# A nanobody against a helical patch of a HAD family phosphatase

The surface this nanobody covers on its target, a HAD family phosphatase from Bacteroidota, centres on a helix with both nonpolar and polar side chains exposed. A strand, neighbouring helices and loops form the rim.

Target sequence: MKYKAIFIDVDGTLLTDELIISSGTKEVLGKLNKQGILISIVTARPPGASLPYYNELGVTENPIICFNGALIMQNNMVLHEEVIGAMEIMQIINEVKNFNINISLYKHHDWYTNQIDYWIKQEVQITHAKVTKIDFDLLISSNFYANKLLLMGQPFEISNVETHLKNIGFDYLNIHKSKPTYLEIMNNSASKSRGIEGIIKVLDITADEIITIGDNFNDIDMFLLARTSIAMGNAPEEVKKYATIVTDNNNSDGIRKALNNLIKK

Starting nanobody: QWQLVESGGGLVQAGGSLRLSCTASGFTISDASNGWYRQTAGNEREWVAFINNSGYTYYADSVKGRFTISRDNAKNTVYLQMNSLKPEDTAVYYCATESKDKRQKELYWGQGTPVTVSS

Computed backbone of the complex, before any changes:
Amino acid sequence: MKYKAIFIDVDGTLLTDELIISSGTKEVLGKLNKQGILISIVTARPPGASLPYYNELGVTENPIICFNGALIMQNNMVLHEEVIGAMEIMQIINEVKNFNINISLYKHHDWYTNQIDYWIKQEVQITHAKVTKIDFDLLISSNFYANKLLLMGQPFEISNVETHLKNIGFDYLNIHKSKPTYLEIMNNSASKSRGIEGIIKVLDITADEIITIGDNFNDIDMFLLARTSIAMGNAPEEVKKYATIVTDNNNSDGIRKALNNLIKK
Amino acid sequence: QWQLVESGGGLVQAGGSLRLSCTASGFTISDASNGWYRQTAGNEREWVAFINNSGYTYYADSVKGRFTISRDNAKNTVYLQMNSLKPEDTAVYYCATESKDKRQKELYWGQGTPVTVSS
Repeated sequence: MKYKAIFIDVDGTLLTDELIISSGTKEVLGKLNKQGILISIVTARPPGASLPYYNELGVTENPIICFNGALIMQNNMVLHEEVIGAMEIMQIINEVKNFNINISLYKHHDWYTNQIDYWIKQEVQITHAKVTKIDFDLLISSNFYANKLLLMGQPFEISNVETHLKNIGFDYLNIHKSKPTYLEIMNNSASKSRGIEGIIKVLDITADEIITIGDNFNDIDMFLLARTSIAMGNAPEEVKKYATIVTDNNNSDGIRKALNNLIKK
Repeated sequence: QWQLVESGGGLVQAGGSLRLSCTASGFTISDASNGWYRQTAGNEREWVAFINNSGYTYYADSVKGRFTISRDNAKNTVYLQMNSLKPEDTAVYYCATESKDKRQKELYWGQGTPVTVSS
């Protein structure tokens, strides 16, 4: 069986808990890249938080799937995106403005907020991303849109906001907590598997010729897409059931171990 | 072919009222969110009010309590009732629509109707 592409989640998969790519992972992915296998990241992260790892792997020319499929970029160009439009953004902002939460908007490489608070400072320390403080009323120009909204706050506030927004009903948006303190909002047609499908169709690669690697519930769709899927050992047991292979955790060279066994020829 | 045609603008004394209309053709307004924006010379457009496809309404702080957005689905028309008008409400008013089709990234605009509020 000959593989042509590998699609890899970042957090809990490509990265150790120390947020580095292990030397074993770099070595195996570098070898496969030199053999002509496409190495592509598929992540919930924005591009700015993901591209340094692309640089480290030496694959900066490859497509990257960000915001769980809401943005696909290659060579600093948008290949595909799913968006939240200006009126939806303003509706959400107006509905949540009386909650004690931070509001963040993401578009391509850009991150906007109306308030630099604890939540913004924490996110900057985690991601090293640049944030722009702006008055959201100024963003209601004729062509503004976003790839993702992120609401951050104490768990009680986030649960109340989630209930409130779901009671209103947004037919074309997915609204979900990624943590008790984070509520994420994206176009509901965005998914990791649909992002992968878009790339492999353009490259004339079939689902039988790809490997997907992940560790969490948002990776199940890409496991089901690929003939060969690898769940990291740190994945929840329910997630592991959807992968064809289970390997060691992200701190124990799980990627290297799985790929060495799979691609030994 | 999509079109939005605004009407109802004009000259009015401070404290007076106007009703703006925006009639759509080529699409059904109840399938979209619709709104009003305004623009003064040398400035960017600012939103005034909008109504979503489920009928929820939202207003900028500067007009809340004075302006009312509404929709008549049978006439495919969105209205802005403007009461207690002030000179600072003087602007060109634009109707806009936002499709729920996720491929559309941009607002669709009418050509605008001028409103002048004299002191």

Numbering runs sequentially along each chain, without an antibody scheme. All structures and outcomes here come from computation, not from an assay.

At the start, the binder's CDR2 lies along the target helix from Met87 to Glu95, while CDR3 covers the helix's beginning and the adjacent strand. Each trial changes the reference, meaning the best design so far.

## Around the first turns of the helix

Trial 1 pairs Thr97Met with Glu98His in CDR3, and the predicted loss is large. In the reference, binder Thr97 only grazes target Met87, but binder Glu98 hydrogen-bonds to the target backbone at Ala86, Met87 and Glu88. A carboxylate suits the free NH groups at the start of a helix, and histidine is a poor substitute. That may explain the loss, but the variant has no reliable pose and the swaps are not tested separately. Both are dropped.

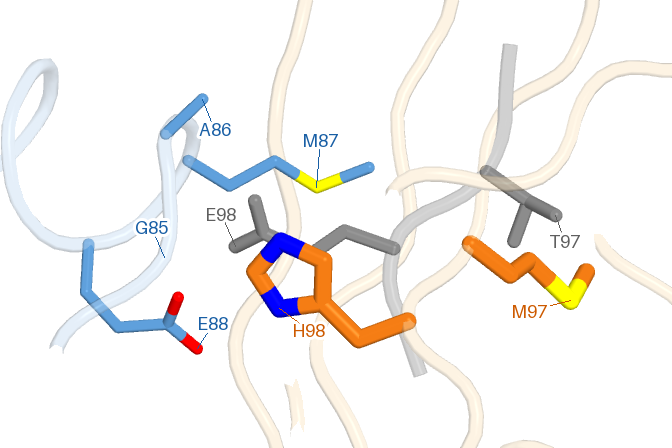
Glu98His and Thr97Met beside target Gly85 to Glu88, with old side chains gray, new ones orange and target residues blue. Each close-up shows one of several predicted models, with close polar atoms joined by dashes; the text follows the consensus of the predictions, so the two can differ.

In trial 2, Ala96Asp and Lys100Val together are predicted to be very harmful. Beforehand, binder Ala96 brushes target Met87 and binder Lys100 rests on target Tyr172; afterwards, the nanobody cannot be placed with confidence. A charge near the nonpolar methionine could be costly, though either swap may be responsible. Neither is kept.

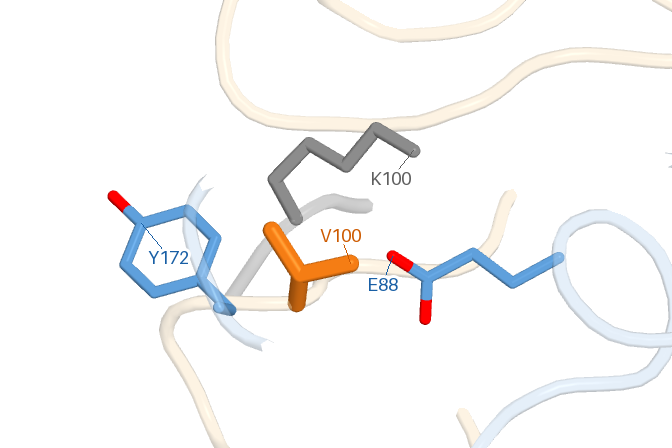
Lys100Val near target Glu88 and Tyr172.

Trial 3 makes Phe50His in CDR2, and the modelled interface deteriorates sharply. The phenyl ring lies against target Met87, Met90 and Gln91, whereas histidine yields no dependable pose. Its smaller, more polar ring is probably a poor match for two methionines. The binder keeps Phe50.

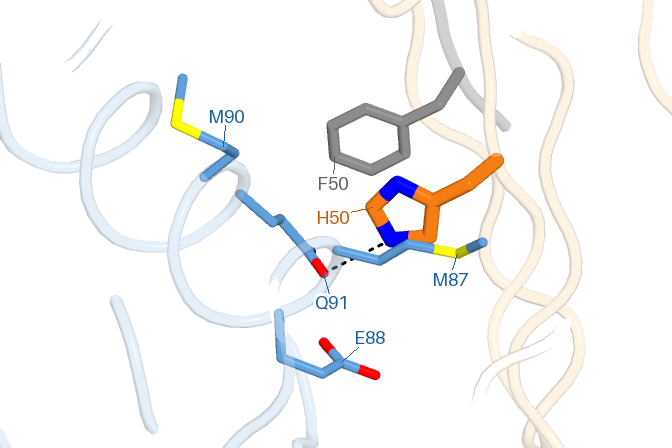
Phe50His facing target Met87, Met90 and Gln91.

Trial 4, Ser33Met in CDR1, brings a predicted gain. Serine touches only target Met87, while methionine also reaches Glu88 and Gln91. The longer, flexible side chain seems to fill space along the helix. This design becomes the reference.

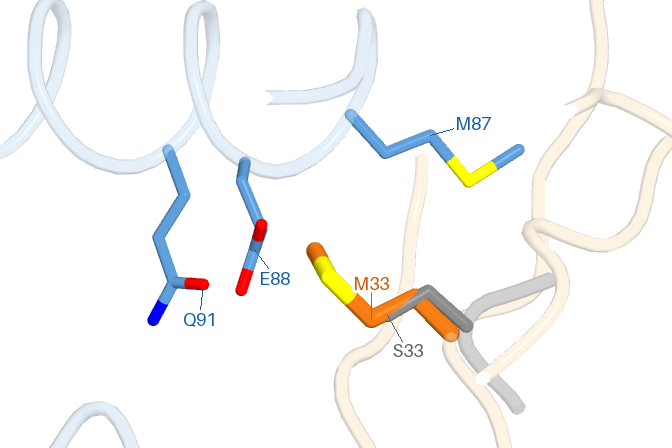
Ser33Met against target Met87, Glu88 and Gln91.

## The rim and the two ends of the helix

With Lys102Trp in CDR3, trial 5 leaves predicted binding about the same. The lysine has no consistent partner in the current reference, and tryptophan leans on target Glu82. This peripheral contact apparently adds little, and the swap is not kept.

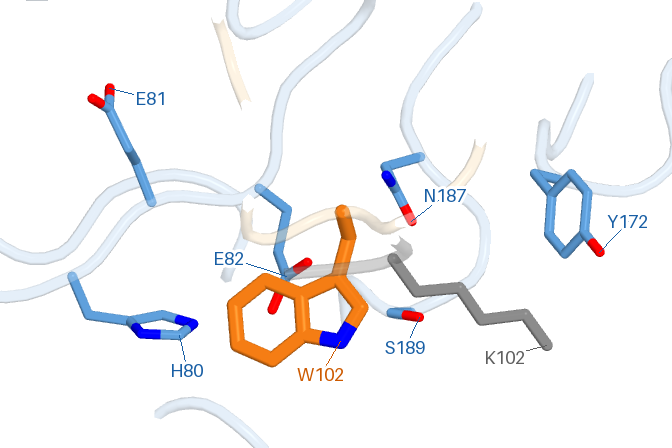
Lys102Trp near target His80, Glu81, Glu82 and Tyr172.

Trial 6 introduces Tyr58Arg in CDR2, and the design is predicted to bind worse. Tyrosine hydrogen-bonds to target Gln91 and Glu95 and also lies against Asn94. Arginine forms a salt bridge with target Glu95 but gives up the other two partners. The pose shifts, and although some new contacts appear, binder Trp47 and Phe50 both leave target Met90. One charge pair seems insufficient to replace a side chain that spans several helix residues. The reference stands.

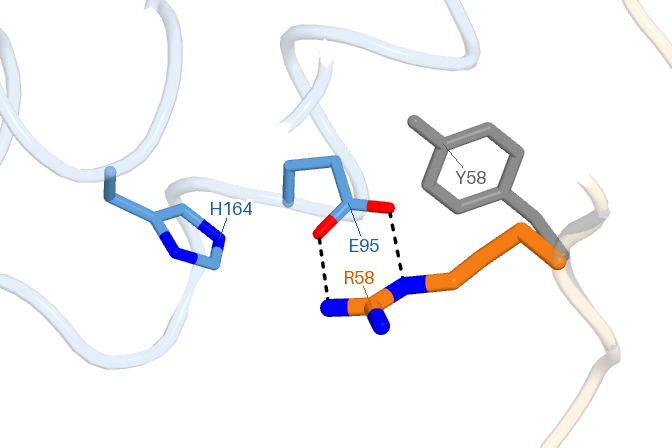
Tyr58Arg near target Glu95 and His164, with the old binder superimposed on the new pose.

In trial 7, the swap is Lys100Leu in CDR3, and the modelled interface improves. Leucine keeps lysine's contact with target Tyr172 and adds one with Glu88; elsewhere, binder Tyr56 settles against target Ile168. A branched hydrocarbon plausibly fits the aromatic ring and the nonpolar stem of the glutamate better than a mobile lysine does. Leu100 joins Met33 in the reference.

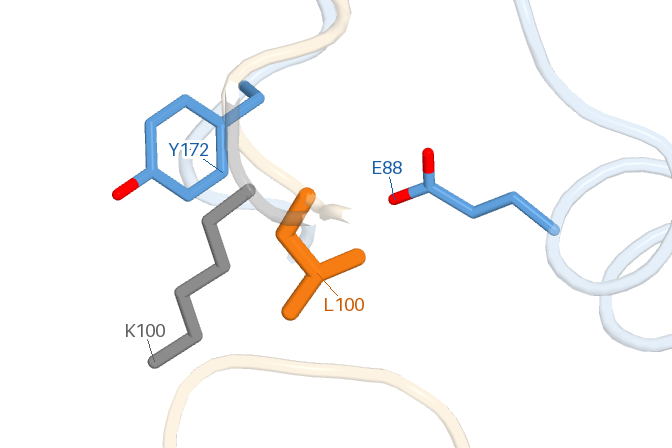
Lys100Leu beside target Glu88 and Tyr172.

Trial 8, Ala96Gln, gives a large predicted loss. Alanine, at the base of CDR3, makes only glancing contact with target Met87, yet glutamine leaves the complex without a convincing pose. There may be no room for a long polar group here, or the swap may disturb the loop. The binder retains Ala96.

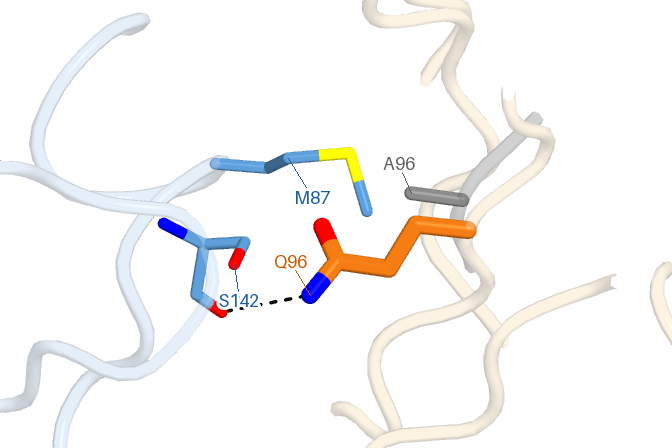
Ala96Gln near target Met87 and Ser142.

## CDR2, CDR1 and the neighbouring target loop

Trial 9 combines Tyr56Phe and Tyr58Thr, and the pair is predicted to be helpful. Binder Phe56 keeps the old contact with target Ile168, adds one with Glu95, and hydrogen-bonds through its own backbone to target Gln91. Binder Thr58 preserves tyrosine's hydrogen bonds to target Gln91 and Glu95 and its contact with Asn94.

Elsewhere, binder Tyr37 and Phe50 gain contact with target Met87, and binder Asn53 hydrogen-bonds to target Asp171, while binder Asn52 and Glu106 lose packing. Smaller side chains may let CDR2 sit closer, but neither swap can be credited alone. Both enter the reference.

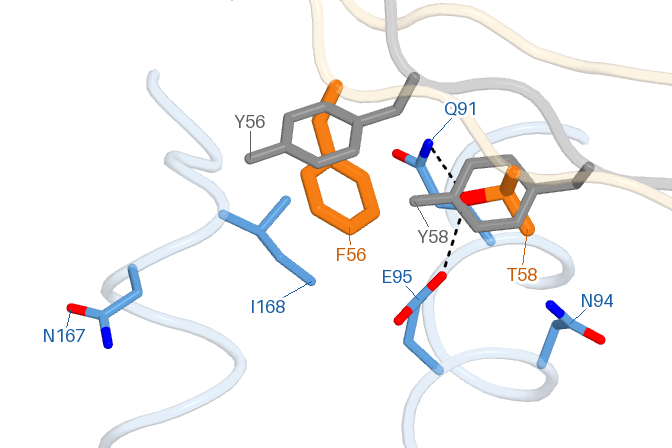
Tyr56Phe and Tyr58Thr with target Gln91, Asn94, Glu95 and Ile168.

Ser54Asn, in trial 10, is predicted to be harmless but no help. Both residues hydrogen-bond to the backbone of target Gly169, and asparagine adds a bond to Asp171. Binder Lys105 also gains a salt bridge to target Glu88. Losses may offset these additions: binder Tyr37 leaves target Met87, and binder Phe56 loses its backbone bond. Serine stays.

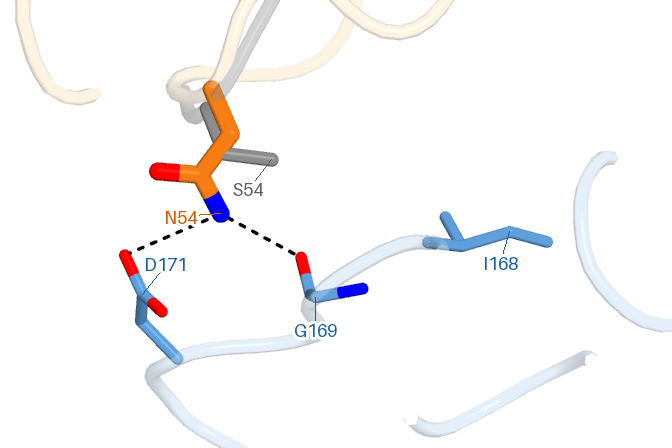
Ser54Asn beside target Ile168, Gly169 and Asp171.

Trial 11 makes Met33Trp, and the design is predicted to bind far worse. Tryptophan touches target Met87, Glu88 and Gln91, as methionine does, and reaches Phe170 too. However, binder Ser54 and Phe56 lose their hydrogen bonds to the target, and binder Tyr37 loses its packing. The rigid ring may prop the surfaces apart, though the contacts hardly account for so large a loss. Met33 remains in the reference.

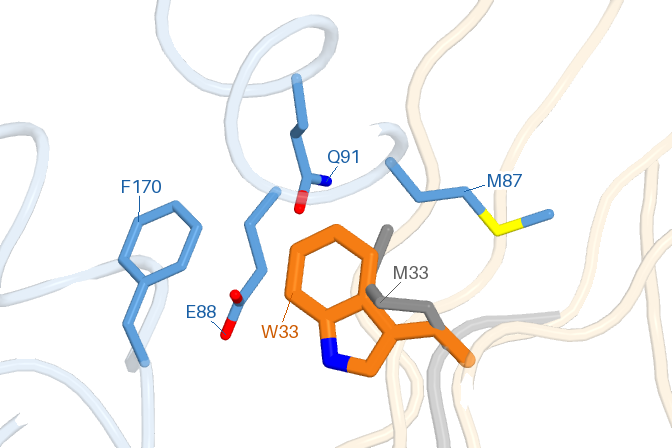
Met33Trp against target Met87, Glu88, Gln91 and Phe170.

## The base and flank of CDR3

In trial 12, Glu106Asp makes no appreciable difference to the modelled interface. Glutamate just reaches target Asn143, and the shorter aspartate has no lasting contact, so there seems little to lose. The reference is unchanged.

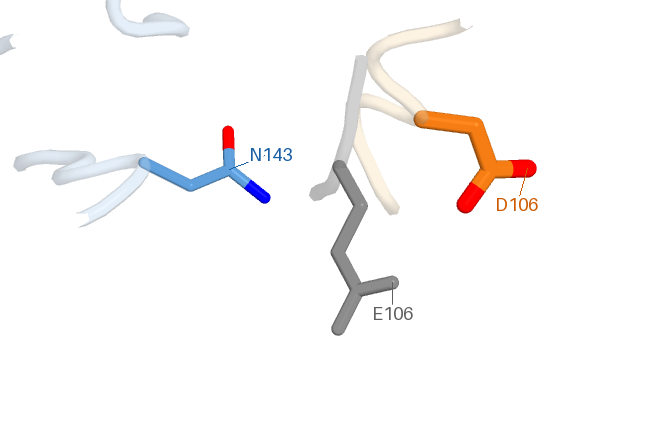
Glu106Asp near target Asn143.

Trial 13, Ala96Val, is predicted to be neutral. Valine makes fuller contact with target Met87 than alanine does, and binder Leu107 and Trp109 reach target Ile140. In exchange, binder Tyr37 and Thr58 lose packing with target Met87 and Asn94, respectively. Set beside glutamine's result, this suggests that the position accepts small nonpolar residues. The swap is not carried forward.

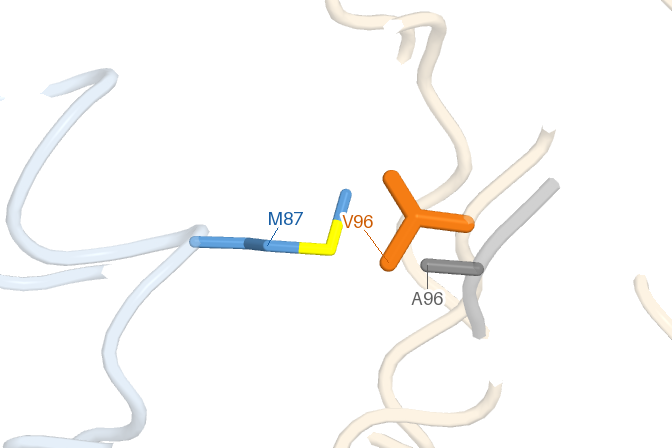
Ala96Val next to target Met87.

Lys105Ala, in trial 14, produces neither a predicted gain nor a loss. Lysine forms a salt bridge with target Glu81 and lies against Val83 and Tyr145, while alanine merely skims target Val83 and Gly85. The contacts alone would suggest a loss; perhaps water competes well for this charge pair at the rim. The reference keeps its lysine.

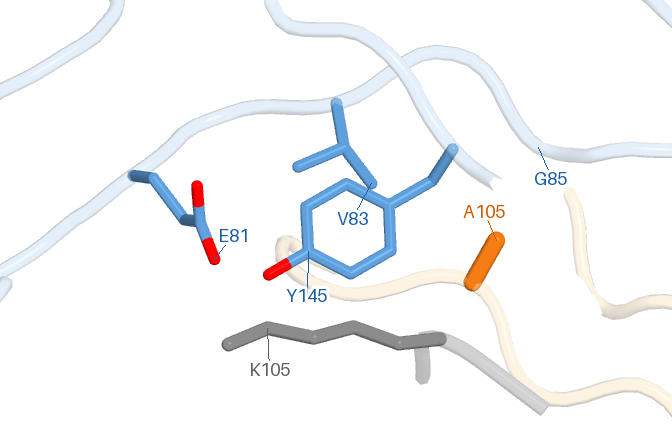
Lys105Ala with target Glu81, Val83, Gly85 and Tyr145.

## The whole interface

The best design is the one from trial 9, carrying Ser33Met, Tyr56Phe, Tyr58Thr and Lys100Leu. It is predicted to bind far better than the start, and its interface is modelled with confidence.

Final nanobody: QWQLVESGGGLVQAGGSLRLSCTASGFTISDAMNGWYRQTAGNEREWVAFINNSGFTTYADSVKGRFTISRDNAKNTVYLQMNSLKPEDTAVYYCATESLDKRQKELYWGQGTPVTVSS

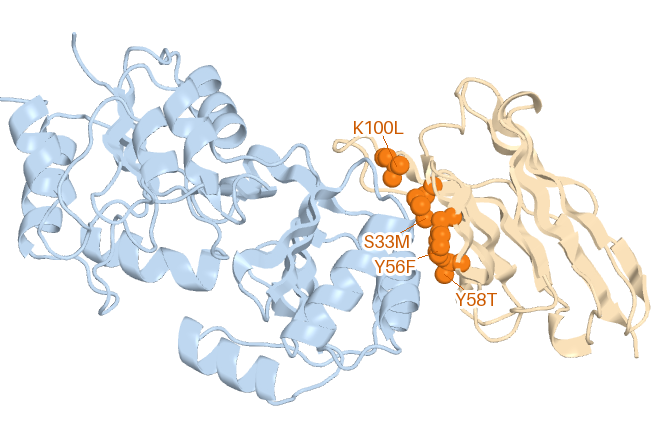
The final complex, with the target pale blue, the binder pale orange and side chains that differ from the start as orange spheres.

The predictions favor a binder that surrounds target Met87 and Met90 with nonpolar surface. Binder Met33 and Phe50 supply it, alongside Tyr37, Trp47 and Leu107. On the flank, they favor leucine at binder position 100 against target Tyr172, and accept an aromatic ring at 56 against target Ile168.

Polar contacts hold both ends of this stretch of helix. Binder Glu98 caps its start, although that residue is never tested alone, and a hydroxyl at binder position 58 links target Gln91 and Glu95.

In the binder, the predictions argue against histidine at 50, tryptophan at 33, arginine at 58, and glutamine or probably aspartate at 96. The swaps tried at 54, 102, 105 and 106 change little. Overall, they favor a close, uncrowded fit on and beside the central helix over extra contacts at the rim.